# Fitting a minibinder to an Agrobacterium DUF3885 protein

The surface our binder covers, on a DUF3885 domain-containing protein from Agrobacterium, is built largely from loops and mixes acidic side chains, arginines and aromatic rings. The binder has 69 residues, and each design makes one substitution in the baseline, the best sequence so far. All structures and binding effects here are computed, not measured.

Target sequence: MNSFEQEWGKFYGEIPPLAFEMRVMSGIPWVRFHSLPNSDRYPSNRSERNEVRKRATVLGNELLGAGEECWLVRCRIEEYEKPYWKPLKAQLAPQLRYRDTEDDFHWVASTLPALWDAEEFADLLVDISEDQTGPTLWFSRNTGKVFAPYDGGFDLFPTTEAEVLDLKQRHSEWLSPELSGL

Starting binder: GPIEKDFDTLEEVREYLDEFAEENGESPLHSIRFIPDPDDDDDDDGYYRLTLFTNEEGKPRLIPKDRFR

Folding the sequences together gives this model.
């Protein structure tokens, strides 16, 4: 069992490091924010891309903390030609394999130590918001908190319901209008 | 193997995927990649490549539209 598996297991057990799996699990505090006004999914110009980066920076810094030691987890589907991954993929990152719960394929998760720095990851954050890469998350090695941007918003897993409420109050204007919070 | 399609803008990719989902009741399993113009320093220059993943019959593999969100 590698270092990521041991650390992840302490907080999330055998749940795959995929936000869409995590957010439906009982007992995991979760809150979602949208990336653009009116719940628009994709940025269509530089101003909207800047808004996505701004919201990602605010939420990531508040949840994780600037410079926080994290695992960066980037997932792809094993059975298809790999989506390109920028040159960072050339480094040897440990990979974990998860059978998809519903469909006949497997997820491959690359796990890389990283410091949370929204400016360092600005291009990746835009790629995620434009659905140009697979499921991606930052997992704090010290606190177990998870920041998981996606195309349309951000899933936050602050480990306590008290912090979920605090985040909702501070950023109520970015919340989903739907009761489900999606 | 997968099916690849190229588009000038991300909006065109999204329109294609939305129309596909409306016609089929489910979305295709896919990825999107921006391919920058190698001869231009402008960060908005390039095109988008849509990859549709396929089943064993070579047809697009379908999923619920928001399954991975």
């Amino acid at each position: 069992m590698n270092s990521f598996e041991q650390e992840w297991g302490k907080f999330y057990g055998e749940i795959p490091p995929l936000a869409f799996e995590m957010r439906v699990m009982s007992g995991i505090p979760w809150v979602r924010f949208h990336s653009l006004p009116n719940s628009d999914r994709y940025p269509s110009n530089r101003s909207e891309r800047n808004e996505v980066r701004k919201r990602a920076t605010v939420l990531g810094n508040e949840l994780l903390g600037a410079g926080e030691e994290c695992w960066l987890v980037r997932c792809r589907i094993e059975e298809y030609e790999k989506p390109y991954w920028k040159p960072l993929k050339a480094q040897l990152a440990p990979q974990l394999r998860y059978r998809d719960t519903e469909d006949d394929f497997h997820w491959v998760a690359s796990t890389l130590p990283a410091l949370w720095d929204a400016e360092e990851f600005a291009d990746l954050l835009v790629d995620i918001s434009e659905d140009q890469t697979g499921p991606t998350l930052w997992f704090s090695r010290n606190t177990g908190k998870v920041f998981a941007p996606y195309d349309g918003g951000f899933d936050l897993f602050p480990t306590t319901e008290a912090e979920v409420l605090d985040l909702k109050q501070r950023h109520s204007e970015w919340l989903s209008p739907e009761l489900s919070g999606l | 193997g997968p099916i690849e399609k190229d588009f000038d803008t991300l909006e065109e990719v999204r329109e294609y995927l939305d129309e596909f989902a409306e016609e089929n009741g489910e979305s295709p399993l896919h990825s999107i990649r921006f391919i920058p113009d190698p001869d231009d320093d402008d960060d908005d220059d390039g095109y988008y490549r849509l990859t549709l993943f396929t089943n064993e019959e070579g047809k697009p593999r379908l999923i619920p539209k928001d399954r991975f969100r």

## 1. L10→K

Binder L10, in the first helix, only grazes target P43. Would you expect L10→K to push affinity up or down?

Up, and by a lot, in the prediction. The lysine lies against target E130 and forms a salt bridge with it, which apparently outweighs having the positive target R49 nearby. K10 joins the baseline.

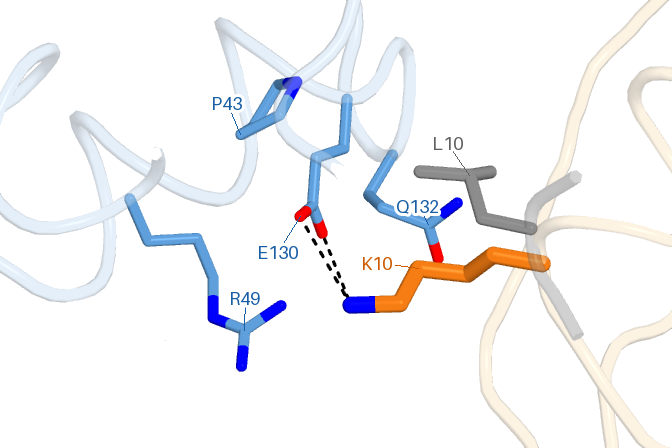
L10→K near target P43, R49, E130 and Q132, with the old side chain gray, the new one orange and target residues blue. The close-ups each come from a single predicted structure, whose polar contacts are dashed; some don't hold up in repeat predictions, and the text doesn't count them.

## 2. R69→L

The binder's C-terminal R69 pairs with target D151, hydrogen-bonds to Y42, rests against R41 and Y150, and bonds to R23 through its backbone. Does R69→L hurt or help?

It hurts predicted binding badly, and the model finds no reliable placement for the binder. Leucine offers neither charge nor side-chain hydrogen bonds, a likely problem in so polar a site.

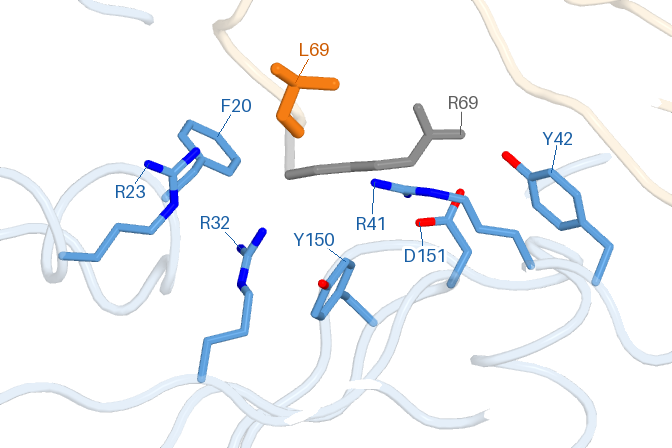
R69→L among target R23, R41, Y42, Y150 and D151.

## 3. Y48→N

Binder Y48, on the third strand, leans against target Q132. After Y48→N, does the binder hold on more or less avidly?

Far less avidly, the model suggests, and its position becomes uncertain. Asparagine lacks the broad ring, which may both cover Q132 and support the binder's own fold.

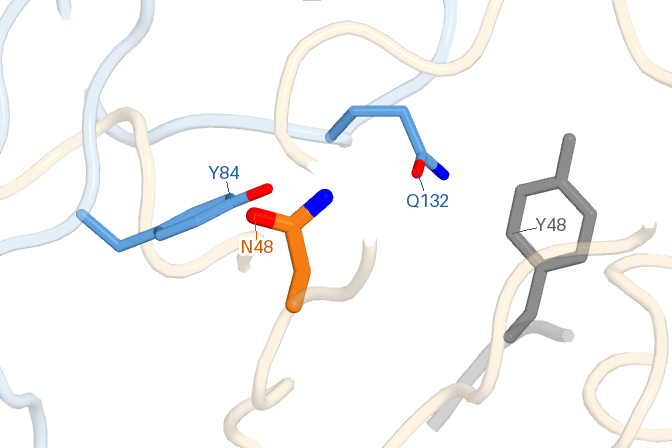
Y48→N overlaid on the baseline pose, beside target Y84 and Q132.

## 4. R69→N

Back at the binder's last residue, arginine reaches target D151, Y42 and their neighbors. Does R69→N compromise recognition?

Yes, predicted recognition suffers. Asparagine keeps the backbone bond to R23 and touches Y150, but loses R41, Y42 and D151. It fares better than leucine, yet polarity seems insufficient without arginine's reach and charge.

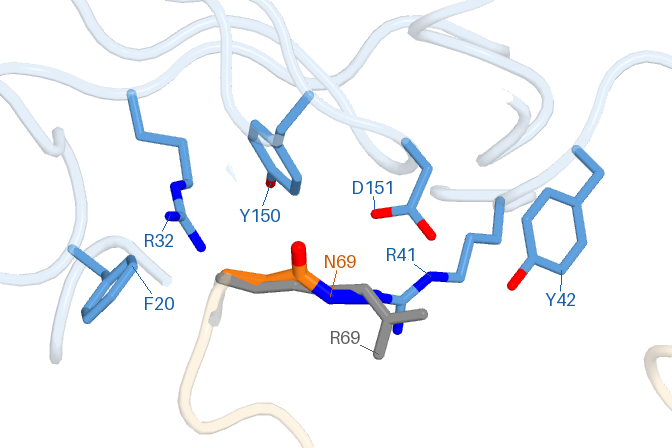
R69→N with target R41, Y42, Y150 and D151.

## 5. R14→H

Binder R14, a helical turn beyond K10, rests on target Y42. Does R14→H leave affinity intact?

Predicted affinity actually increases. Histidine keeps Y42, adds contact with E130 and hydrogen-bonds to that residue's backbone. A compact polar ring seems well suited to this gap, and H14 is carried forward alongside K10.

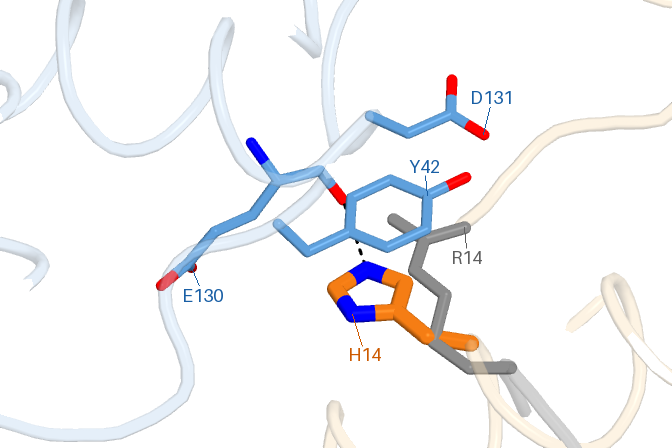
R14→H beside target Y42, E130 and D131.

## 6. H14→E

Binder H14 now spans target Y42 and E130. What's your guess for H14→E: affinity up or down?

Down, according to the model. Glutamate still touches Y42 but loses E130, and binder H30 loses its hydrogen bond to target D131. An acid is probably unwelcome beside these acidic residues, and it cannot donate histidine's hydrogen bond.

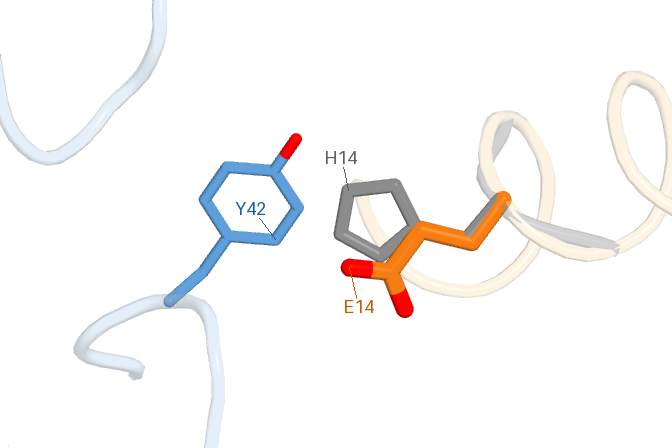
H14→E near target Y42, with the two binders superimposed.

## 7. N55→D

N55 sits in a binder loop and makes no lasting contact with the target. Say whether N55→D hurts or helps.

It hurts predicted binding severely. The aspartate doesn't engage the target either, while binder R61 loses its salt bridge to target D104 and R67 gains one to D103. These small changes don't explain so large a drop.

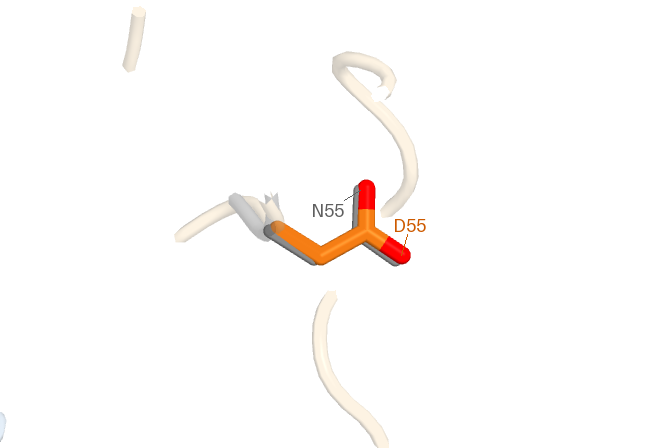
N55→D with the two binders superimposed and no target residue close enough to draw.

## 8. K5→L

K5, on the binder's first strand, has no regular partner on the target. Is binding more or less avid after K5→L?

Apparently neither; predicted binding looks unchanged. Leucine also stays out of the interface, which is probably why losing the charge matters little. The baseline keeps K5.

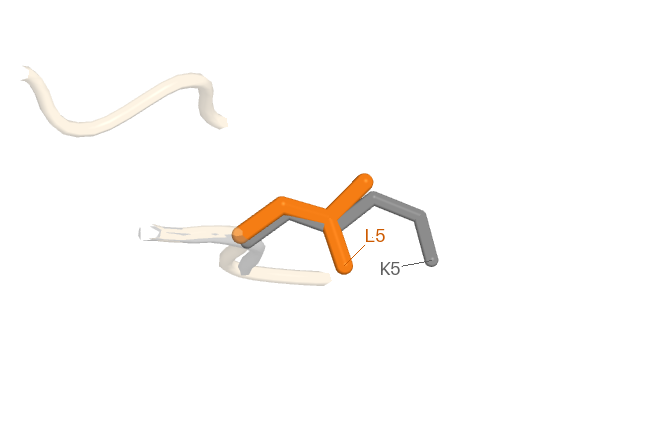
K5→L, with no target residue near enough to show.

## 9. Y16→F

Binder Y16 lies in the first helix, without a persistent target contact. Does Y16→F compromise recognition?

No, modelled recognition is essentially unaffected. Phenylalanine gains no partner, and the missing hydroxyl appears dispensable. Y16 stays.

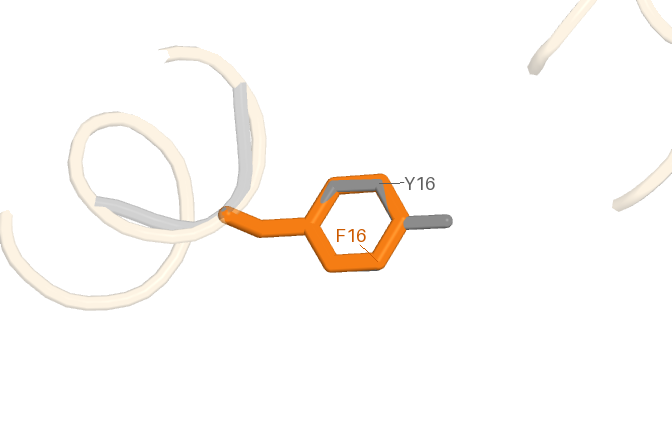
Y16→F, too far from the target for any of its residues to be drawn.

## 10. R67→N

In the binder's tail, R67 forms salt bridges with target D100 and E102. Does affinity survive R67→N intact?

No, predicted affinity drops steeply. The binder adopts another pose, where asparagine merely brushes target R32, R41, Y150 and L182. A short, neutral side chain presumably cannot tether the tail to the acidic loop.

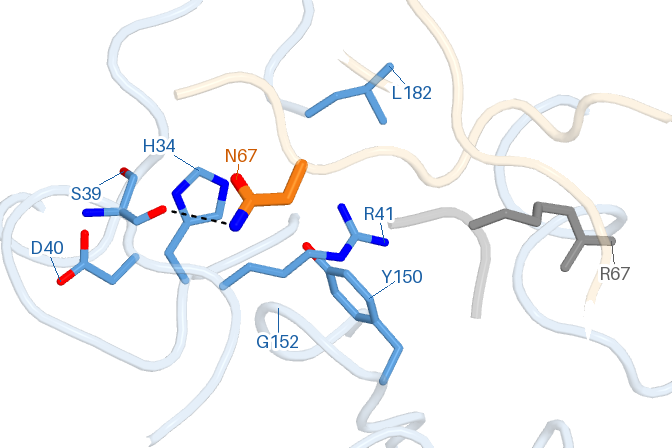
R67→N with the binders superimposed, near target residues including R41, Y150 and L182.

## 11. L29→M

Binder loop residue L29 sits against target Y80. Which way do you think L29→M moves affinity?

Neither direction, the prediction suggests. Methionine keeps Y80 and reaches F105, while binder R61 loses its salt bridge to target D104. Either hydrophobic side chain seems adequate here, and the baseline retains L29.

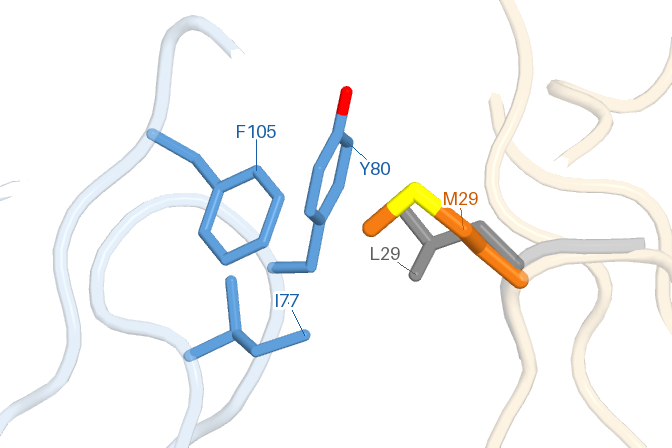
L29→M beside target I77, Y80 and F105.

## 12. Y48→H

We return to binder Y48 and its contact with target Q132. Does Y48→H hurt or help?

It hurts greatly in the model, which again cannot settle on a bound arrangement. Histidine, like asparagine, is smaller and more polar than tyrosine, so a large ring may be what counts. The Q132 contact alone hardly accounts for such losses.

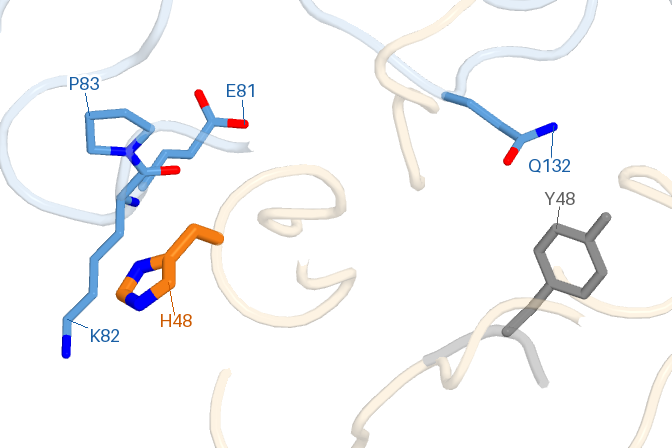
Y48→H overlaid on the baseline pose, with target E81, K82, P83 and Q132.

## 13. R61→N

From a binder loop, R61 hydrogen-bonds to target Y80 and pairs with D103 and D104. After R61→N, is the target bound more or less avidly?

Much less avidly, by the prediction. Asparagine only rests against Y80, and the binder shifts, with K10 leaving target E130 for D40 and the nearby backbone. Losing the positive charge likely frees this side of the interface.

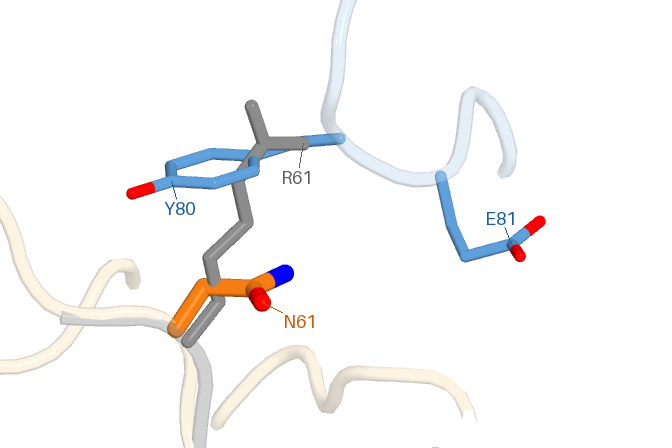
R61→N near target Y80 and E81, with the two binders superimposed.

## 14. F68→P

F68, in the binder's tail, nestles among target F20, I77, F105 and W107. Does F68→P compromise recognition?

Yes, predicted recognition is badly compromised. Proline just skims target R41, and the binder moves, losing contacts at its L29 and Y48. Proline probably cannot fill the hydrophobic patch, and it may also kink the tail.

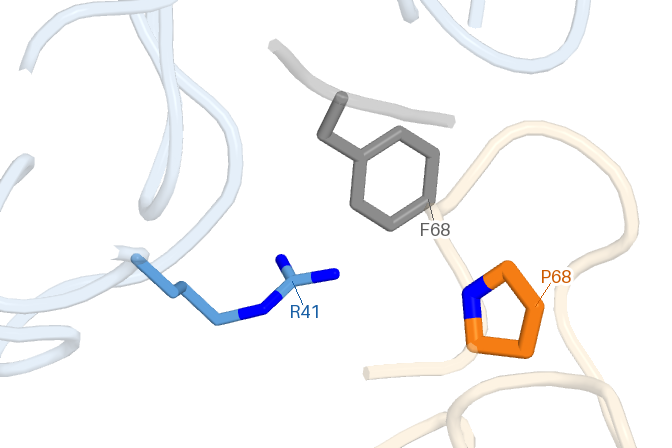
F68→P near target R41, with the two binders superimposed.

## 15. R61→V

Binder R61 again links target Y80, D103 and D104. Does R61→V leave affinity intact?

No, computed affinity falls sharply. Valine touches Y80 but neither aspartate, and as the binder shifts, H14 loses its hydrogen bond to target E130. Polar and hydrophobic replacements both fare poorly, pointing to a need for length and positive charge.

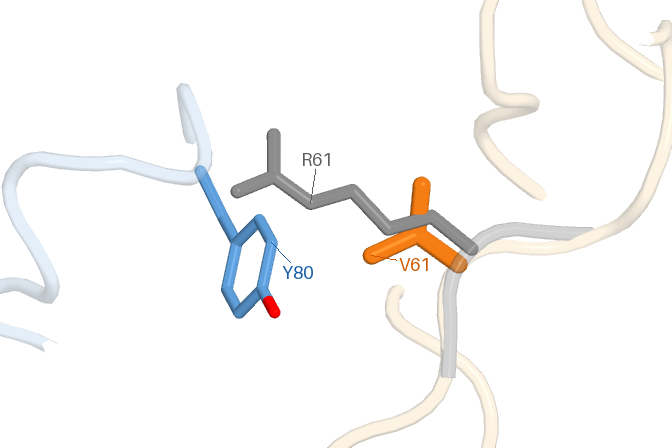
R61→V beside target Y80, with the two binders superimposed.

## 16. D66→Q

Binder D66, in the tail, forms a salt bridge with target R41. Would you expect D66→Q to raise or lower affinity?

It lowers predicted affinity substantially. Glutamine makes only glancing contact with target R23 and R41, and binder F68 loses touch with target F105. The charge pair probably helps seat the whole tail.

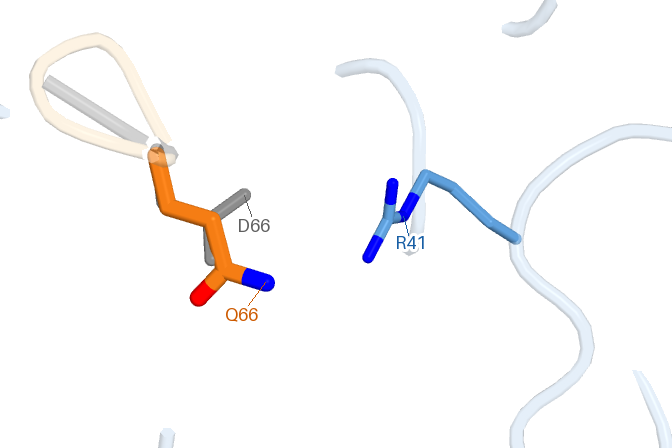
D66→Q next to target R41.

## What this target wants

The best design carries L10→K and R14→H, and is predicted to bind far better than the start, with a confidently modelled interface.

Final binder: GPIEKDFDTKEEVHEYLDEFAEENGESPLHSIRFIPDPDDDDDDDGYYRLTLFTNEEGKPRLIPKDRFR

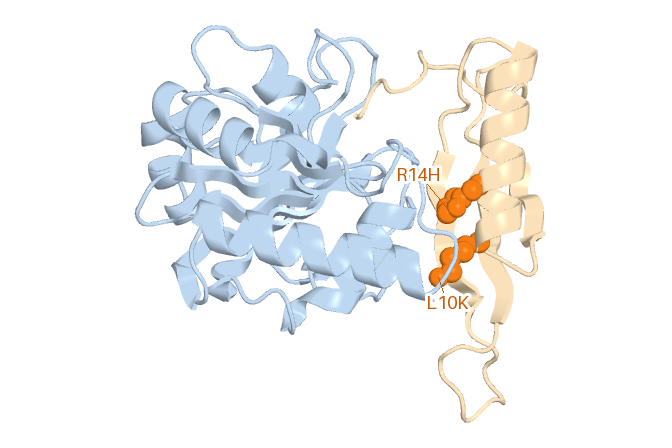
The final complex, with the target pale blue, the binder pale orange and the substituted side chains as orange spheres.

The predictions favor a binder tail with an acid at 66 for target R41, arginine at 67 for D100 and E102, a large hydrophobic ring at 68 for the patch around F105 and W107, and arginine at 69 for D151 and Y42. Elsewhere on the binder they favor arginine at 61 facing target D103 and D104, tyrosine at 48 against Q132, and lysine at 10 with histidine at 14 to engage E130.

They argue against neutralizing those charged anchors, shrinking the rings at 48 and 68, or placing an acid at 14 or 55, even though 55 has no lasting target contact. There appears to be room for leucine at 5, phenylalanine at 16 and methionine at 29, though none brings a clear predicted gain.